User: The target is a bacterial DUF1934 domain-containing protein: MENNAVISIRTNQELDGEQETIALDTVGKYAIRNNKIYIIYDESDMTGFEDTTTTIKVSDGNVSVRRSGRYTSKMNYLTGEKSLCLINTPYGQVGAAITTENINFDFGDNGGTLNMNYLLDADNQNFIKNNMTVTVRTDSVTESKSEIN

The starting minibinder is: MRLDERFRRVLRRFERRTGLRVRDFRPRPGDNFAPVIDRNGDIYLLIFFDGIFFLFKLNGSSYRLFAARLPRSR

In silico complex, binder last:
């Protein structure tokens, strides 16, 4: 599948009263299949995922973010629920918990927007608050939608 | 800025905030993790994950979070 979309990711993060924003603008893939939204793009070292492809799947009631390539991870976002993300390194394994406060999305043939608010924590004491917005624009999803009956 | 240079900057900030005294730190270019050894021989793992710097301390056989920090966007 060829790249067909312009993708903007903006994540505002807050820890200990300090705020920072991560911004990535890239080209990638956008598809709607079986009432699920797929957003696929290459990550960067800005988030710690050089040489890594990210797949965001938006479906009814949840979002998953899967990383594959140099680094592998899966983060599951389930509104009102806590999930665990395990991070493996040659020097050992650590974990971070994801508590999802809300998920809002609106996607159609020409793209759309996903917004999530969630907490990351690794010790049940220090919570990183995240507001992540993914914006997708494309002119070319009609073929994929016509295959979804 | 390269990730190994960012690791060195964030580690200096961790030293100031926590009193950690680094003895050994050898990040590789492009790796999103690096081990750290302090002057007492204690082992730490510095990880950059999802835009957050985490510093874990090895406590027996398991890691516990020691400090975390957001990178500056400017």
């Amino acid at each position: 599948m060829e790249n067909n979309a312009v993708i903007s990711i903006r994540t505002n993060q807050e820890l200990d009263g300090e705020q920072e924003t991560i911004a990535l603008d890239t080209v990638g893939k956008y598809a709607i299949r079986n009432n699920k939204i797929y957003i696929i793009y290459d990550e960067s070292d800005m988030t710690g995922f050089e040489d890594t492809t990210t797949t965001i799947k938006v479906s009814d009631g949840n979002v998953s973010v899967r990383r594959s390539g140099r680094y592998t991870s899966k983060m599951n976002y389930l509104t009102g629920e806590k999930s665990l993300c395990l991070i493996n390194t040659p020097y050992g394994q650590v974990g971070a918990a994801i508590t999802t406060e809300n998920i809002n999305f609106d996607f159609g043939d020409n793209g759309g927007t996903l917004n999530m608010n969630y907490l990351l924590d690794a010790d049940n004491q220090n919570f990183i608050k995240n507001n992540m917005t993914v914006t997708v624009r494309t002119d070319s999803v009609t073929e994929s939608k016509s295959e979804i009956n | 800025m390269r990730l190994d240079e960012r690791f060195r900057r964030v580690l200096r900030r961790f030293e100031r905030r926590t009193g950690l005294r680094v003895r050994d730190f050898r990040p590789r270019p492009g790796d999103n993790f690096a081990p750290v050894i302090d002057r007492n021989g204690d082992i730490y793992l510095l990880i950059f994950f999802d835009g957050i710097f985490f510093l874990f301390k090895l406590n027996g056989s398991s890691y516990r979070l020691f400090a975390a920090r957001l990178p500056r966007s400017r």

Where do they meet?

Model: The binder's strands and loops cover target strands bearing Ile87, Val94 and Ile128, plus loops around Thr47 and Tyr91. All structures and outcomes here are computed, not measured. Each mutant is compared with the parent, the best binder so far.

User: What does serine in place of the binder's Leu65 do?

Model: It ranks far worse. Leucine, on the last strand, packs against target Ala122 and Asp123. Serine instead makes a backbone hydrogen bond to target Asn126, and the pose shifts, suggesting that leucine's bulk helps seat the binder.

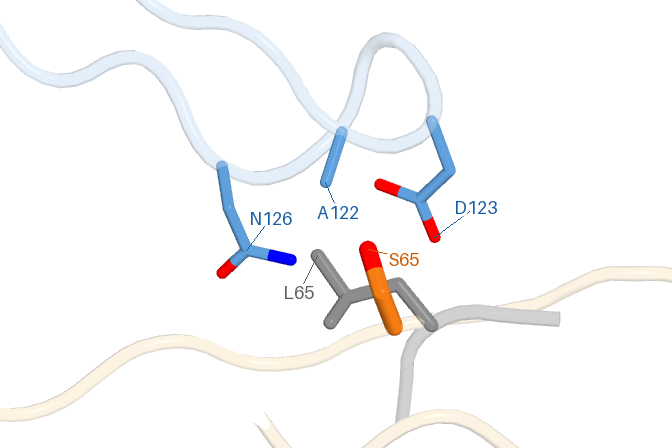
Serine (orange) in place of Leu65 (gray), with target Ala122, Asp123 and Asn126 (blue). These views use one predicted model apiece and draw its polar contacts as dashes; the text follows the consensus of the predictions, so the two can differ.

User: Tryptophan in place of Phe48?

Model: Predicted binding is reduced. This strand position keeps target Thr47 and Gly48 but loses Met46. Binder Asp50 and Gly51 also lose their backbone hydrogen bonds to Thr47, so the larger ring may disturb the fit.

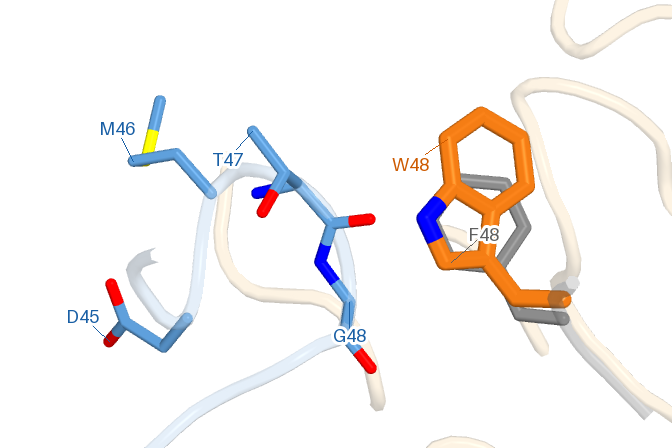
Tryptophan replacing Phe48, with target Met46, Thr47 and Gly48.

User: Isoleucine in place of Arg6?

Model: The mutant underperforms badly in silico. This helix arginine only grazes target Asp45 and Met46, and isoleucine makes no lasting contact. Binder Asn32 loses its hold on target Gly48, but the direct contacts hardly explain so large a drop.

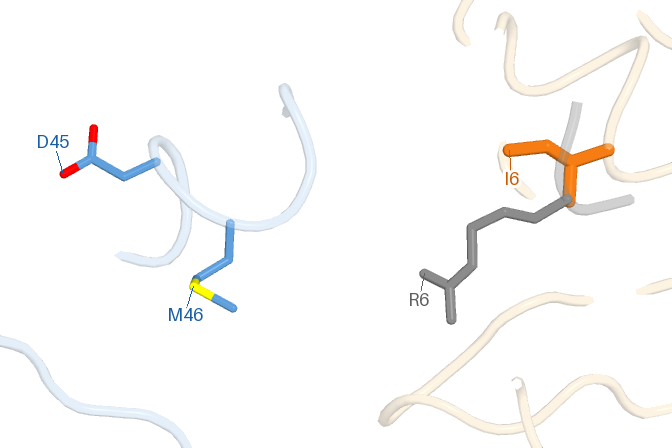
Isoleucine replacing Arg6, with target Asp45 and Met46.

User: Aspartate in place of Phe33?

Model: That is computed to be highly unfavorable. The ring lies against target Thr89, Pro90 and Tyr91, while aspartate reaches only Tyr91. A short, charged side chain probably covers this largely nonpolar patch poorly.

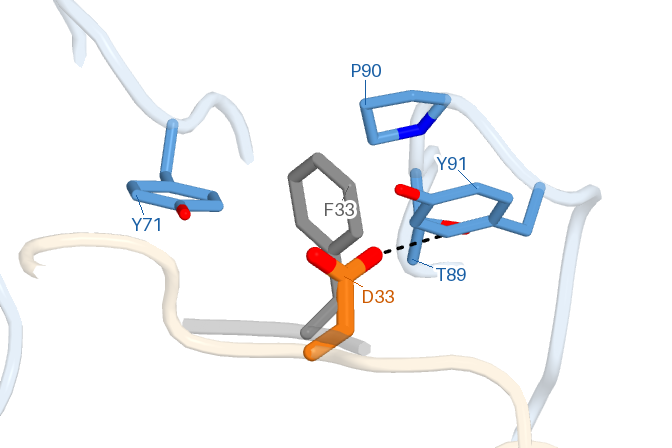
Aspartate replacing Phe33, with target Thr89, Pro90 and Tyr91.

User: Asparagine in place of Arg72?

Model: Predicted binding is essentially unchanged. Arginine, in the binder's tail, skims target Glu20, whereas asparagine packs and hydrogen-bonds there. Losses elsewhere, including binder Phe56 against target Ala122, may offset this. The parent stays.

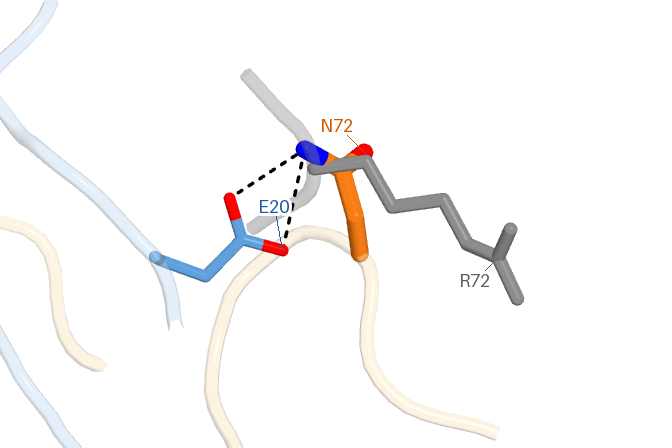
Asparagine replacing Arg72, with target Glu20.

User: Histidine in place of Phe48?

Model: It ranks worse. Histidine leaves target Met46, Thr47 and Gly48 for target Phe49, and binder Asn32 loses its hydrogen bonds to target Gly48 and Tyr71. A polar ring seems less suited to this loop.

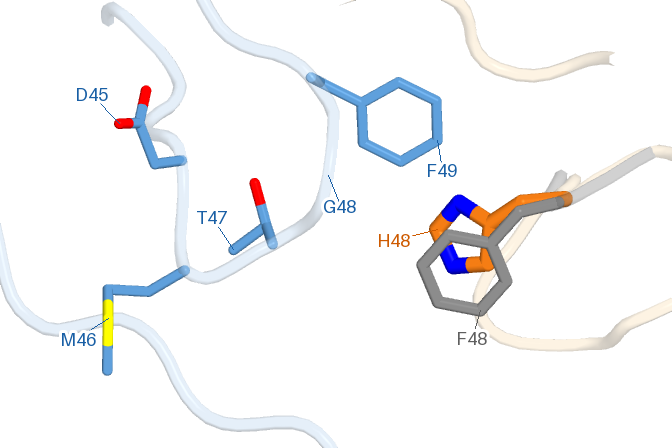
Histidine replacing Phe48, with target Met46 through Phe49.

User: Methionine in place of Phe49, with glutamate in place of Asp50?

Model: Together they are predicted to weaken binding. Glutamate preserves aspartate's contacts, including the salt bridge to target Arg67. Methionine keeps target Phe49 and Ile87 but loses Ser73, Met75 and Cys85. Poorer filling of that pocket is plausible, though neither change is isolated.

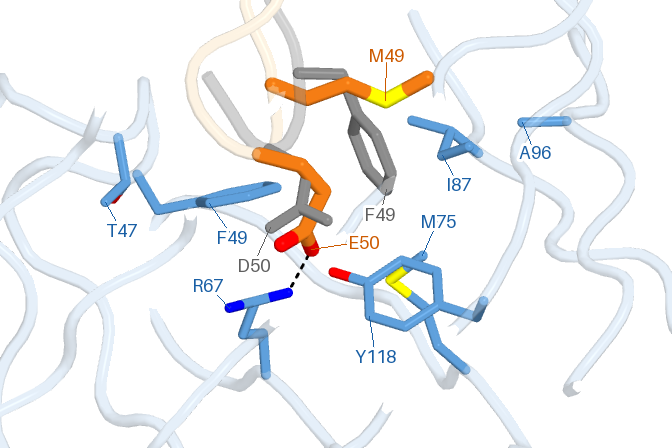
Methionine replacing Phe49 and glutamate replacing Asp50, with target Phe49, Arg67, Met75 and Ile87.

User: Glutamine in place of Gly51, with histidine in place of Ile52?

Model: The pair underperforms in silico. Histidine keeps isoleucine's packing on target Ile128 and adds hydrogen bonds to Gln13 and Asn130. Glutamine reaches target Ile22 but gives up glycine's backbone bond to Thr47, and binder Asp31 loses its salt bridge to target Arg70. The new contacts apparently fail to compensate.

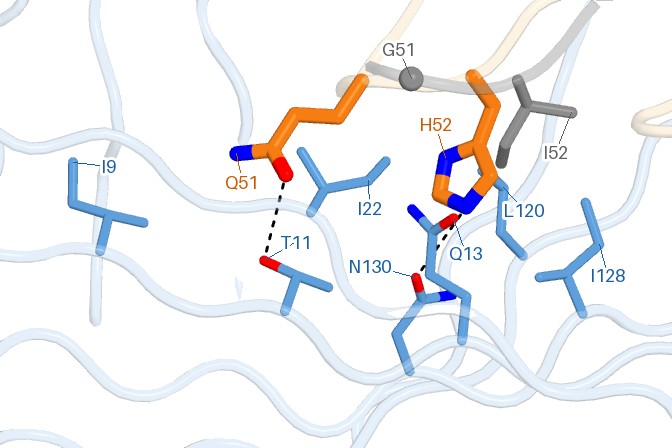
Glutamine replacing Gly51 and histidine replacing Ile52, with target Gln13, Ile22, Ile128 and Asn130.

User: Leucine in place of Arg6, with tryptophan in place of Phe48?

Model: This mutant ranks worse. Leucine loses arginine's faint touch on the target, and tryptophan moves from the Met46 to Gly48 stretch onto target Phe49. Tryptophan is also unfavorable alone, so leucine's share is unclear.

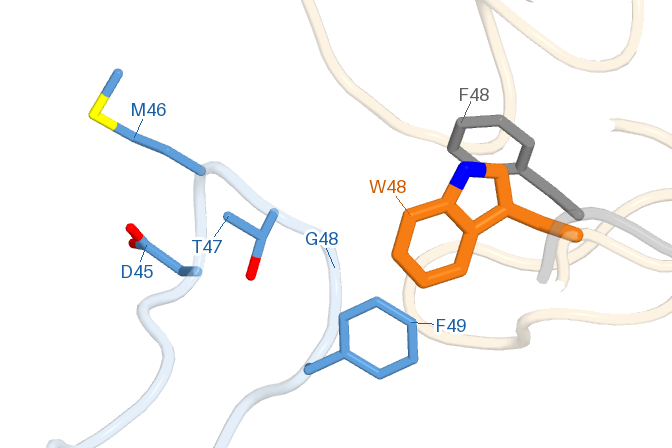
Tryptophan replacing Phe48, with target Met46 through Phe49.

User: Tyrosine in place of both Phe49 and Arg72?

Model: The combination is computed to be unfavorable. Tyr72 packs against target Glu20, which arginine only brushed. Tyr49 retains target Phe49, Cys85 and Ile87 but loses Ser73 and Met75. Its hydroxyl may suit the mostly nonpolar pocket poorly, although either change could be responsible.

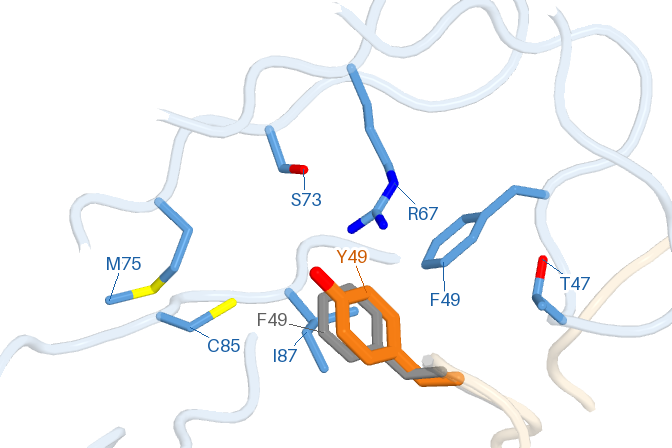
Tyrosine replacing Phe49, with target Phe49, Ser73, Met75, Cys85 and Ile87.

User: Valine in place of Phe54, with isoleucine in place of Phe56?

Model: Predicted binding is sharply reduced, and no reliable pose emerges. In the parent, these rings share a strand, with Phe54 on target Ile128 and Phe56 on target Val94 and Ala122. Smaller, branched side chains may be unable to span those gaps.

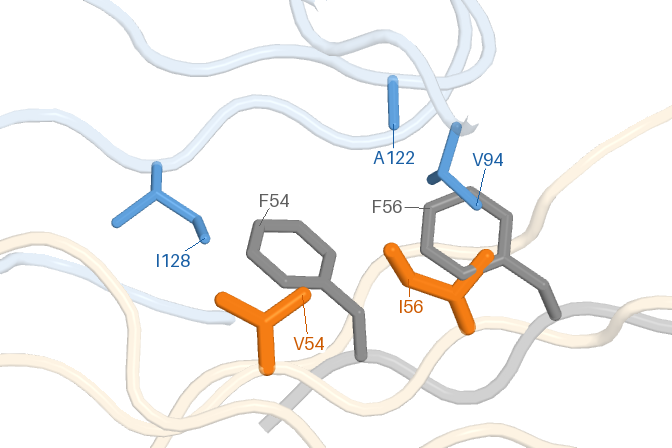
Valine replacing Phe54 and isoleucine replacing Phe56, with target Val94, Ala122 and Ile128.

User: Tyrosine in place of Phe56?

Model: It outperforms the parent in silico and takes its place. The ring stays on target Val94, trades Ala122 for Gly95, and hydrogen-bonds to the Gly95 backbone. The likely benefit is a hydroxyl that finds a partner while aromatic packing survives. Binder Arg17 also gains a salt bridge to target Asp16.

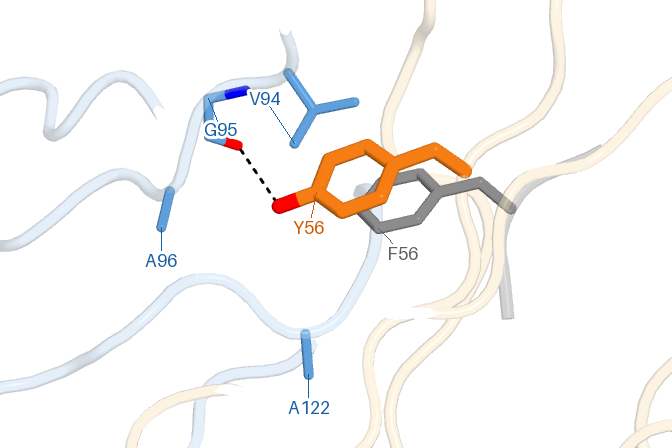
Tyrosine replacing Phe56, with target Val94, Gly95 and Ala122.

User: Leucine in place of Val36, with alanine in place of Pro71?

Model: This ranks better, and both changes join Tyr56 in the new parent. Strand position 36 has no stable target contact before or after, and position 71 still just grazes target Glu20. Binder Leu70 gains packing on target Glu18 and Gln19. Removing proline might let the tail settle, but the credit cannot be divided.

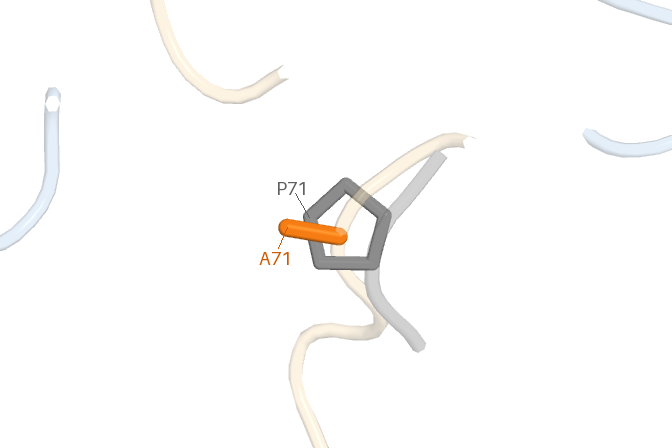
Alanine replacing Pro71, with no target residue near enough to draw.

User: Leucine in place of Tyr56, with threonine in place of Ser73?

Model: They are predicted to weaken binding greatly, leaving no trustworthy pose. Leucine lacks the ring and hydroxyl that engage target Val94 and Gly95. Threonine adds a methyl where serine hydrogen-bonds to target Glu20. Either could matter, though both mutants lacking a ring at 56 fare badly.

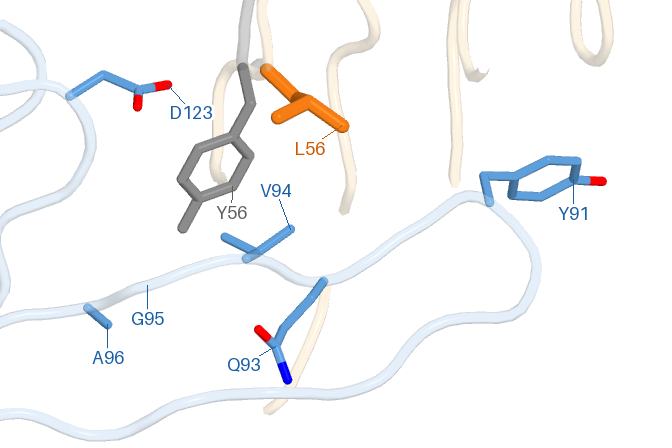
Leucine replacing Tyr56, with target Val94 and Gly95.

User: Leucine in place of Phe48?

Model: It ranks about the same, so phenylalanine stays. Leucine loses target Met46 but keeps Thr47 and Gly48, with the other contacts intact. Given tryptophan and histidine, moderate nonpolar bulk seems to matter more here than aromaticity.

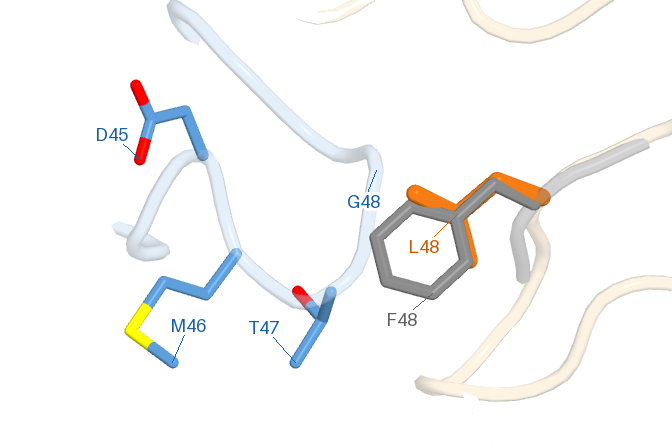
Leucine replacing Phe48, with target Met46, Thr47 and Gly48.

User: Methionine in place of Leu65?

Model: The change is computed to be strongly unfavorable, with no dependable pose to inspect. The parent's leucine rests on target Asp121, Ala122 and Asp123. Since serine also fares badly, leucine's branched shape may matter as well as its hydrophobicity.

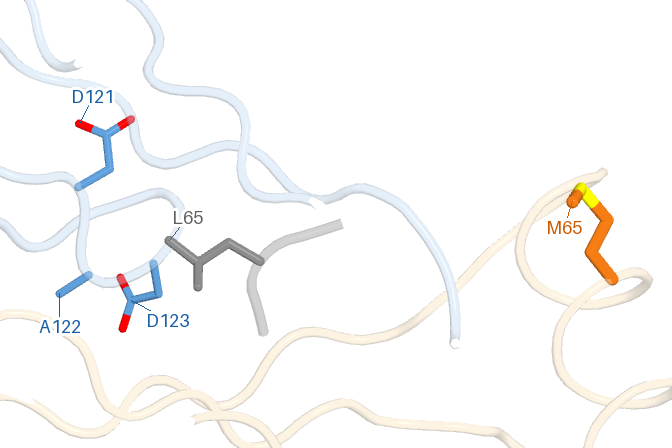
Methionine replacing Leu65, laid onto the parent's pose, with target Asp121, Ala122 and Asp123.

User: Which design is best overall?

Model: The one carrying Leu36, Tyr56 and Ala71, which ranks better than the start and has a confidently predicted interface: MRLDERFRRVLRRFERRTGLRVRDFRPRPGDNFAPLIDRNGDIYLLIFFDGIFFLYKLNGSSYRLFAARLARSR

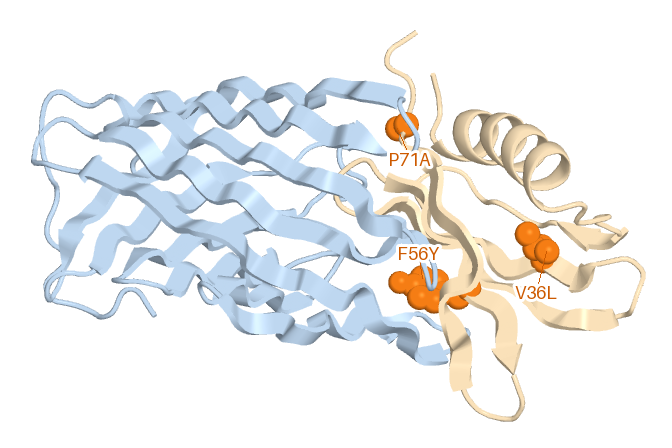
The final complex, with the target pale blue, the binder pale orange and the changed side chains as orange spheres.

User: What does this target want from a binder?

Model: The predictions favor nonpolar packing edged with polar contacts. They support phenylalanine at binder position 33 against target Thr89 to Tyr91, phenylalanine or leucine at 48 against target Thr47 and Gly48, tyrosine at 56 bonding to the target's Gly95 backbone, and leucine at 65 against target Ala122.

Paired changes suggest, less firmly, keeping binder Phe49 by target Met75 and Ile87, Phe54 on target Ile128, and Gly51 beside target Thr47, along with Leu36 and Ala71. Binder Asp50 supplies a salt bridge to target Arg67, which glutamate can also form.

The predictions disfavor aspartate at 33, tryptophan or histidine at 48, serine or methionine at 65, isoleucine at 6, and probably nonaromatic residues at 56. Extra hydrogen bonds are not enough in themselves, and the favored one comes with its ring still packed against the target.